Minibinder variants against a DUF4760 domain-containing protein

Target, a DUF4760 domain-containing protein: MDICTTLTTVLASEAFRNLLLMSGVLTAIVSVVKVQSIAKKKQTADLLFGCRMDDQLRLGTQHVVAMHDPNGSIKDLLQAEKENSEAAVAVKYVLNHWERVCVGINEGIYHEEMLRQANRTNVVDLYQKSKPFIDAVRHKTGKNTFYKDFEKLALKWKDKPLKG

Starting minibinder: RELEKMARKLRKALKVQKKLGKELEKELMQANEKLEAERLASGSDLDPDEQEKKKNKAFMKVAMPKAGKFQAKYAKAVDKIEAEN

A model of the two together, with the target as the first chain:
């Protein structure tokens, strides 16, 4: 076998082996990403199920809806005589819940599109009706960061209607 | 003739890759389920979202060695297939 034929055979064998091994690396990467995606969707499904079982979320939402008016009366829940009321506790609970969910979306724990399909209207409506309370919390504390991720998500979803 | 030999080796290598890939996915799923069970059993003072973030970091630490083991097994299989006449 001449040296030219030997070099061609060796190079073709090495190229063949390298292509197979690169496809193996790709397979491993796809497997890891696939399992992470399945885990994320499962965590999101568990969150959605838990939300349906959470009476305090429902109560907080009911208070936000009930207190909604042109004067922004929901901000009155920050008054000293009302700040520990059932309504104030429930409203803070539902807003803190959604702020925590938003952190989970940003950290890649939850699947955002699953959450949007299930909750877009409720989240946008909740933010709009609770905005006077959120603004009052920020004014009282001097901190613009309260409920910032929730606000960002609600505004983002407002601009993304559900597909038919 | 040489093309038929290469095609047979390719088919054999891809069949082994598919088998080992399924084993890798099974091991990764089991690792994730084990870490999730440990997270739920933990009396950690971290909030639920922080616990999940910590679990995901731990998953990647377990996943990398398993991916390495898969590639090592696959590389050995490829070398064995290439050695066949």
């Amino acid at each position: 076998m001449d040296i030219c034929t030997t070099l061609t055979t060796v190079l073709a064998s090495e190229a063949f082996r390298n292509l197979l091994l690169m496809s193996g690396v790709l397979t491993a990467i796809v497997s890891v990403v696939k399992v992470q995606s399945i885990a994320k969707k499962k965590q999101t499904a568990d969150l959605l199920f838990g939300c349906r079982m959470d009476d305090q979320l429902r109560l907080g939402t009911q208070h936000v809806v009930a207190m909604h008016d042109p004067n922004g009366s929901i901000k009155d829940l920050l008054q000293a005589e009302k700040e520990n009321s059932e309504a104030a506790v429930a409203v803070k609970y539902v807003l803190n819940h959604w702020e925590r969910v938003c952190v989970g979306i940003n950290e890649g724990i939850y699947h955002e599109e699953m959450l949007r399909q299930a909750n877009r209207t409720n989240v946008v409506d909740l933010y709009q009706k609770s905005k006077p309370f959120i603004d009052a919390v920020r004014h009282k504390t001097g901190k613009n960061t309260f409920y910032k991720d929730f606000e960002k998500l609600a505004l983002k979803w407002k601009d993304k209607p559900l597909k038919g | 003739r040489e093309l038929e030999k290469m095609a047979r080796k390719l088919r054999k290598a891809l069949k082994v890759q598919k088998k080992l890939g399924k084993e890798l996915e099974k091991e990764l799923m089991q690792a994730n389920e084990k870490l999730e069970a440990e997270r739920l059993a933990s009396g950690s003072d971290l909030d639920p979202d922080e616990q999940e973030k910590k679990k995901n970091k731990a998953f990647m630490k377990v996943a990398m060695p398993k991916a390495g083991k898969f590639q090592a097994k696959y590389a050995k299989a490829v070398d064995k297939i290439e050695a066949e006449n």

All structures and binding outcomes here are computational predictions, not measurements.

1. Asp49→Glu lengthens an acidic side chain in the binder's second helix, where the aspartate hydrogen-bonds to the target's Tyr110. The change probably makes no difference to binding, and the starting sequence remains the working design. Glu49 keeps the charge but finds no stable partner on the target, which suggests that the bond to Tyr110 contributes little in this setting.

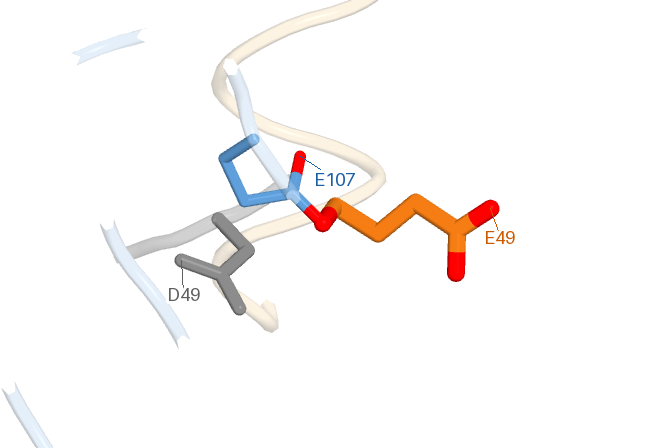
Asp49→Glu near the target's Glu107, with the old binder laid onto the new pose, the old side chain in gray, the new one in orange and the target residue in blue. In every panel, a dashed line is a polar contact in that particular model; the text follows the consensus of the predictions, so the two can differ.

2. Leu10→Trp puts a large aromatic ring in the binder's first helix, where leucine rests against the target's Phe16. The modelled complex appears about as stable as that of the working design, so leucine stays. Trp10 still meets Phe16 and also reaches the target's Leu19 and Leu20, but covering more of this hydrophobic patch brings no evident benefit.

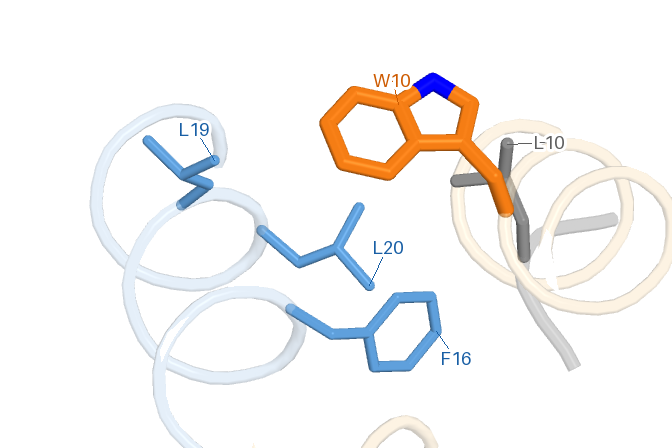
Leu10→Trp with the target's Phe16, Leu19 and Leu20.

3. Val78→Ile adds a carbon late in the binder's second helix, where valine lies against the target's Arg17, Leu20 and Leu21. The prediction places this variant level with the working design, and it is not kept. Ile78 retains the leucines and loses Arg17; either branched hydrophobic side chain seems adequate here.

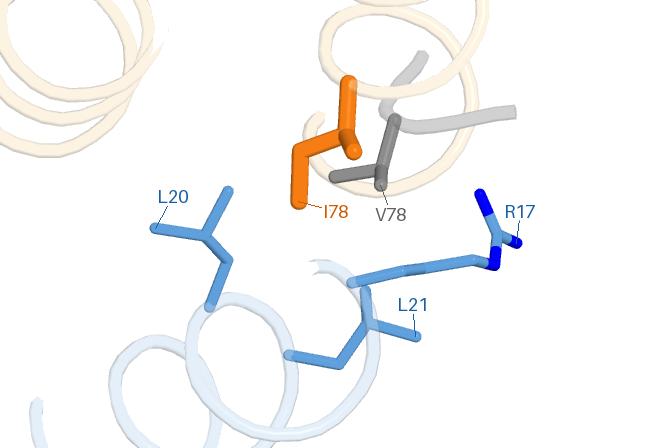
Val78→Ile beside the target's Arg17, Leu20 and Leu21.

4. Leu28→Glu brings a charge into the binder's first helix, at a position touching the target's Ser31, Val32 and Val35. The predicted result: no real change in binding, so Leu28 remains. Glu28 lies against the same residues and adds a hydrogen bond to Ser31, which may offset the cost of placing a carboxylate beside valines.

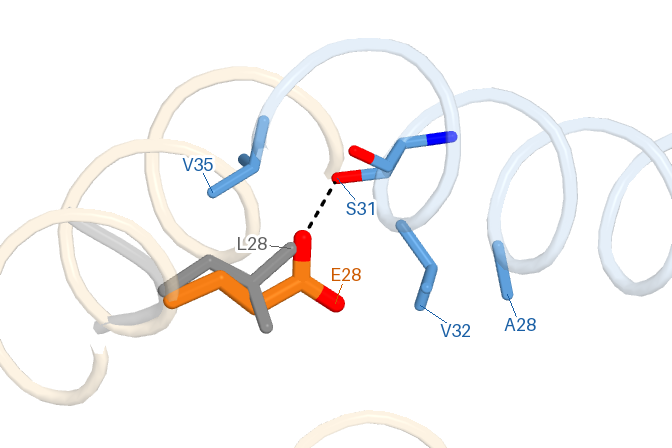
Leu28→Glu with the target's Ala28, Ser31, Val32 and Val35.

5. Glu52→Leu removes a charge from the binder's second helix, where glutamate sits against the target's Gln43 and Ile109. The change is predicted to be favorable for binding and enters the working design. Leu52 has the same neighbors, and the binder's Lys55 gains a hydrogen bond to Gln43. Leucine is probably the better partner for Ile109 because, unlike a carboxylate, it pays little penalty for being shielded from water.

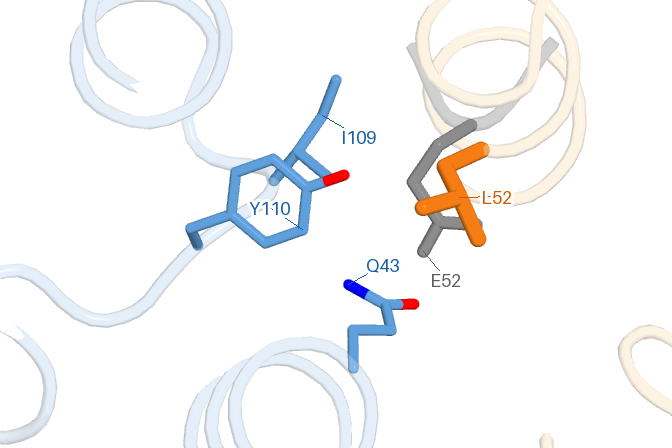
Glu52→Leu with the target's Gln43, Ile109 and Tyr110.

6. Asp49→Glu is made again, now alongside Leu52. In this setting the binder's aspartate forms a salt bridge with the target's Arg100, touches Ile109 and Tyr110, and hydrogen-bonds to Tyr110. Put simply, the change is expected to make the binder stick more tightly, and it is carried forward. Glu49 keeps the salt bridge and hydrogen bond and lies against Arg100 and Tyr110, while the binder's loop residue Asp47 also comes to touch Arg100. Since the same change is neutral in variant 1, Leu52 may seat this region so that the longer side chain becomes useful.

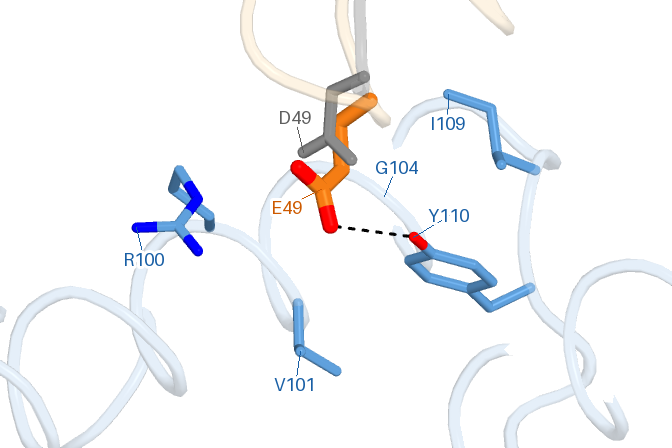
Asp49→Glu among the target's Arg100, Val101, Gly104, Ile109 and Tyr110.

7. Leu24→Glu places an acid in the binder's first helix, where leucine contacts the target's Ala28 and Ser31. This probably leaves binding much as it is, and the working design keeps leucine. Glu24 stays against Ala28 and hydrogen-bonds to Ser31, and the binder's Ala63 picks up the target's Val32. As in variant 4, the serine hydroxyl may help accommodate the charge.

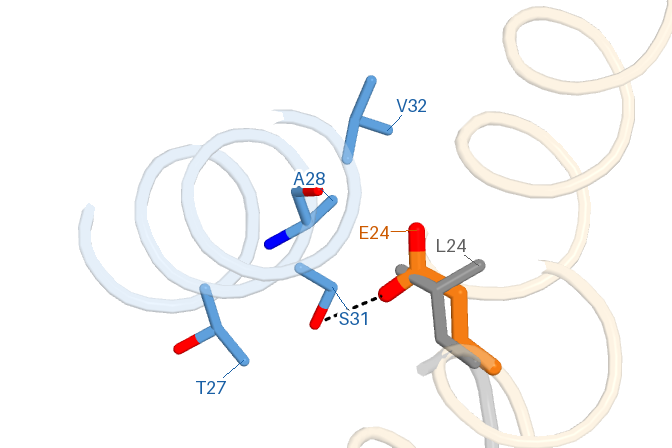
Leu24→Glu beside the target's Thr27, Ala28, Ser31 and Val32.

8. Phe59→Trp enlarges a ring in the binder's second helix that rests on the target's Val35 and Gln36. With tryptophan, the modelled complex appears less stable than that of the working design, so Phe59 stays. Trp59 keeps those partners, and both it and the binder's Ala63 reach the target's Val32, but the binder's Gln17 no longer packs against the target's Thr27. The bulkier ring may shift the helices enough to spoil the fit elsewhere.

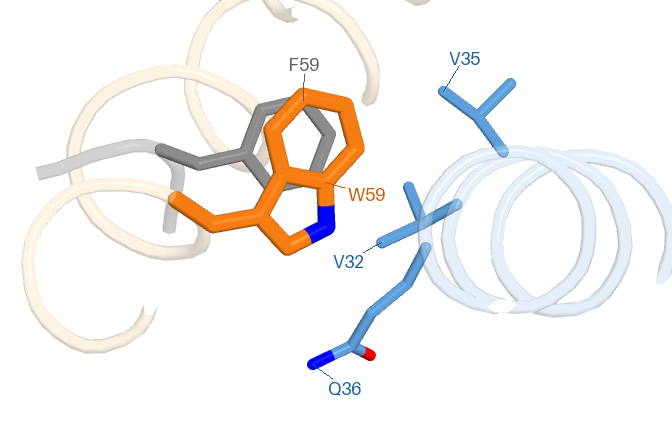
Phe59→Trp with the target's Val32, Val35 and Gln36.

9. Tyr74→Asn swaps a ring for a small amide in the binder's second helix, where tyrosine covers the target's Leu20, Leu21 and Gly24. Computed binding puts the variant level with the working design, and it is set aside. Asn74 only grazes those residues, and the binder loses some contact through Gln17, Val78 and Glu82. Meanwhile its Leu10 and Leu14 reach the target's Leu20, and Gln17 hydrogen-bonds to that residue's backbone, which may compensate.

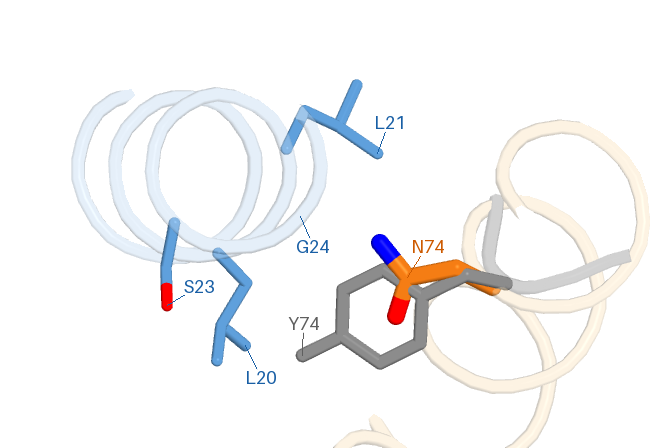
Tyr74→Asn with the target's Leu20, Leu21, Ser23 and Gly24.

10. Ala13→Lys introduces a long, charged side chain in the binder's first helix, where a methyl group meets the target's Leu20. The prediction: a far worse binder, so alanine is retained. Lys13 hardly engages Leu20, the binder's Met6 and Lys9 come away from the target's Phe16, and its Gln17 loses packing against Thr27. Lysine is probably too large and polar for this hydrophobic spot and displaces the neighboring turns of the helix.

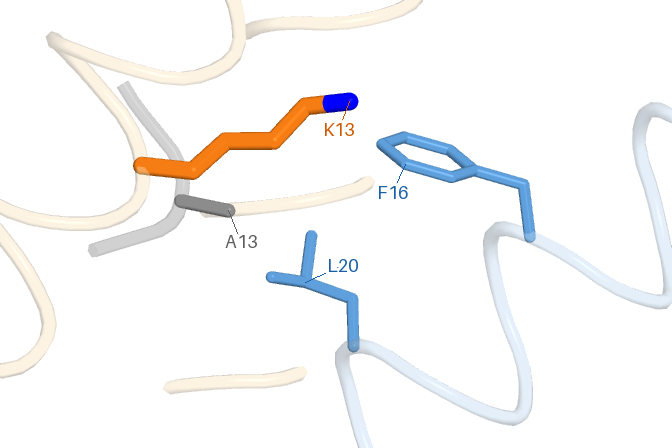
Ala13→Lys beside the target's Phe16 and Leu20.

11. Lys9→Val puts a short hydrophobic residue in the binder's first helix, where lysine leans on the target's Phe16. The change is computed to be neutral for binding and is not adopted. Val9 still touches Phe16, so the charge seems dispensable. Elsewhere the binder's Tyr74 gains a hydrogen bond to the backbone of the target's Leu20, while its Leu10, Val78 and Glu82 lose their respective links to Phe16, Leu20 and Ser13.

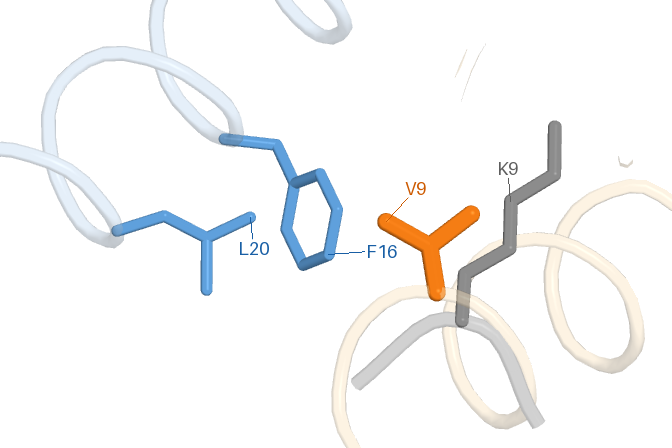
Lys9→Val with the target's Phe16 and Leu20.

12. Ala67→Lys adds length and charge in the binder's second helix, where alanine just brushes the target's Ala28. In short, this binder is predicted to stick far less tightly, and the change is dropped. No reliable bound arrangement emerges, so new contacts cannot be described. One possibility is that the helix passes too close to the target here to accommodate lysine.

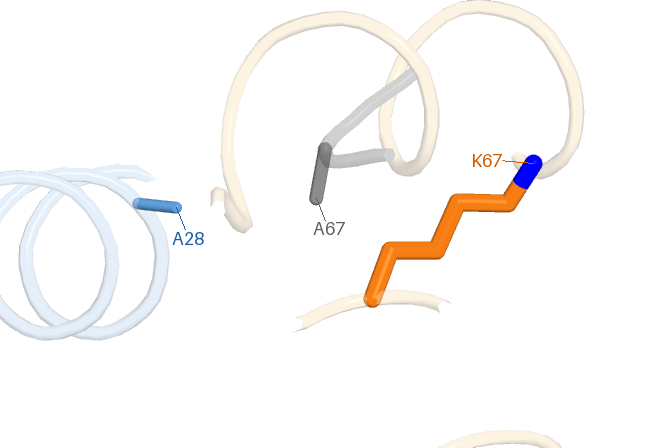
Ala67→Lys near the target's Ala28, with the variant laid onto the earlier design's pose.

13. Glu49→Gly removes the binder side chain that lies against the target's Arg100 and Tyr110, forming a salt bridge with the former and a hydrogen bond with the latter. The change probably impairs binding severely, and Glu49 stays. Gly49 has only a glancing contact with the target's Ile109. The lost polar interactions are a likely cause, and glycine's flexibility may also loosen this end of the second helix.

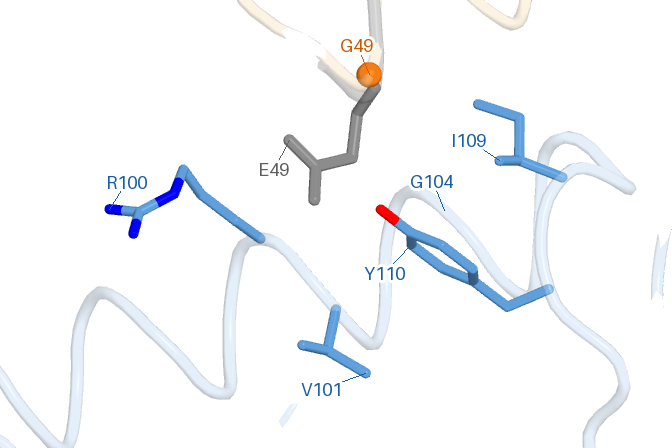
Glu49→Gly among the target's Arg100, Val101, Gly104, Ile109 and Tyr110.

14. Gln17→Gly removes an amide from the binder's first helix that hydrogen-bonds to the target's Ser23 and Thr27 and rests against the threonine. Carrying glycine, the predicted complex appears about as stable as before, and the working design is unchanged. Gly17 scarcely reaches Thr27, but the binder's Tyr74 now hydrogen-bonds to the target's Ser23 and the backbone of Leu20, possibly making up the loss.

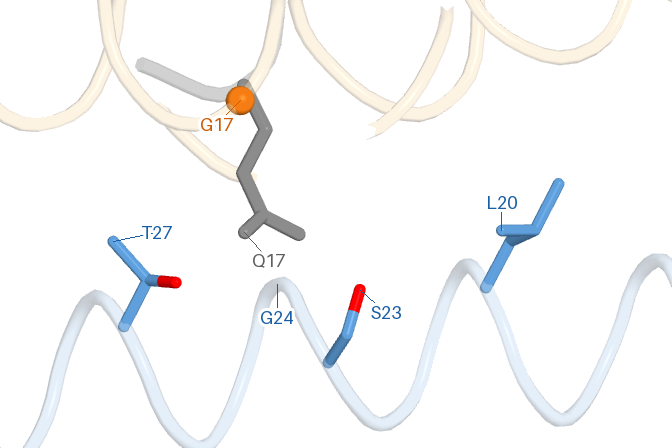
Gln17→Gly with the target's Leu20, Ser23, Gly24 and Thr27.

15. Ala67→Gly takes from the binder's second helix the methyl group that lightly touches the target's Ala28. The prediction places this variant far below the working design, so alanine remains. As with lysine, no dependable pose results, and so slight a contact does not explain the size of the loss. Alanine may suit the site by being both small and strongly helix-forming, whereas lysine is bulky and glycine destabilizes helices.

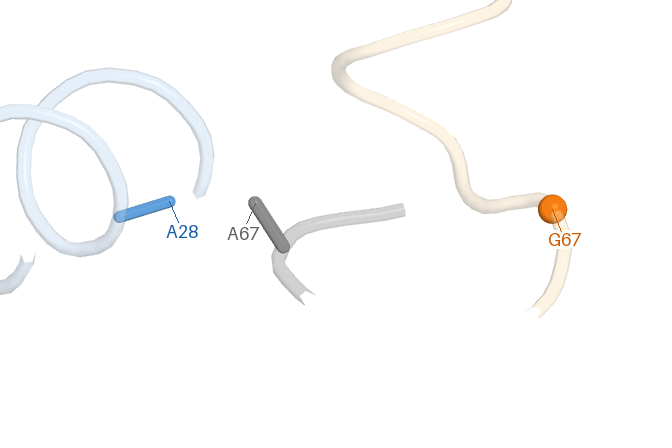
Ala67→Gly near the target's Ala28, with the variant superimposed on the earlier design's pose.

The best design of the series carries Glu52→Leu + Asp49→Glu. It is predicted to bind far better than the starting design, and its interface is modelled with confidence.

Final sequence: RELEKMARKLRKALKVQKKLGKELEKELMQANEKLEAERLASGSDLDPEEQLKKKNKAFMKVAMPKAGKFQAKYAKAVDKIEAEN

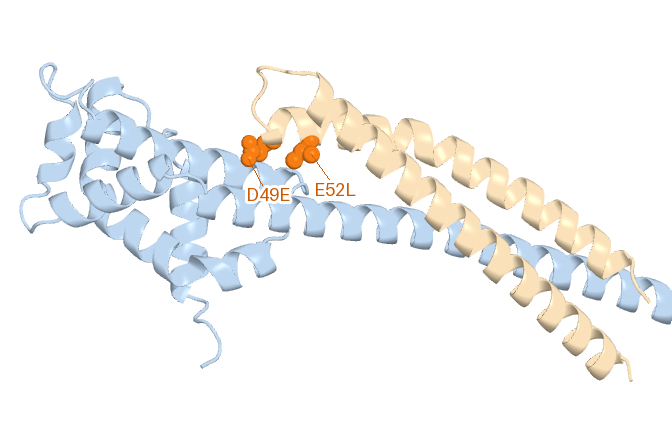
The whole final complex, with the target in pale blue, the binder in pale orange and the changed side chains, Glu49 and Leu52, as orange spheres.

Against this target, the predictions favor a hydrophobic side chain and an acidic one early in the binder's second helix: leucine at 52 against the target's Gln43 and Ile109, and glutamate at 49 against Arg100 and Tyr110. Glutamate outperforms aspartate only once Leu52 is present. Along the target's helical stretch from Phe16 to Gln36, size appears to matter. The predictions favor alanine at binder position 13 facing Leu20, alanine at 67 facing Ala28, and phenylalanine at 59 on Val35 and Gln36.

Binder positions 9, 10, 17, 24, 28, 74 and 78 each tolerate the one replacement tried, including glutamate at 24 or 28 near the target's Ser31, though these changes are not tested together. The predictions disfavor lysine at 13 or 67, glycine at 49 or 67, and tryptophan at 59. Extra contact alone does not improve predicted binding, and a small residue that hardly touches the target can be among the least replaceable.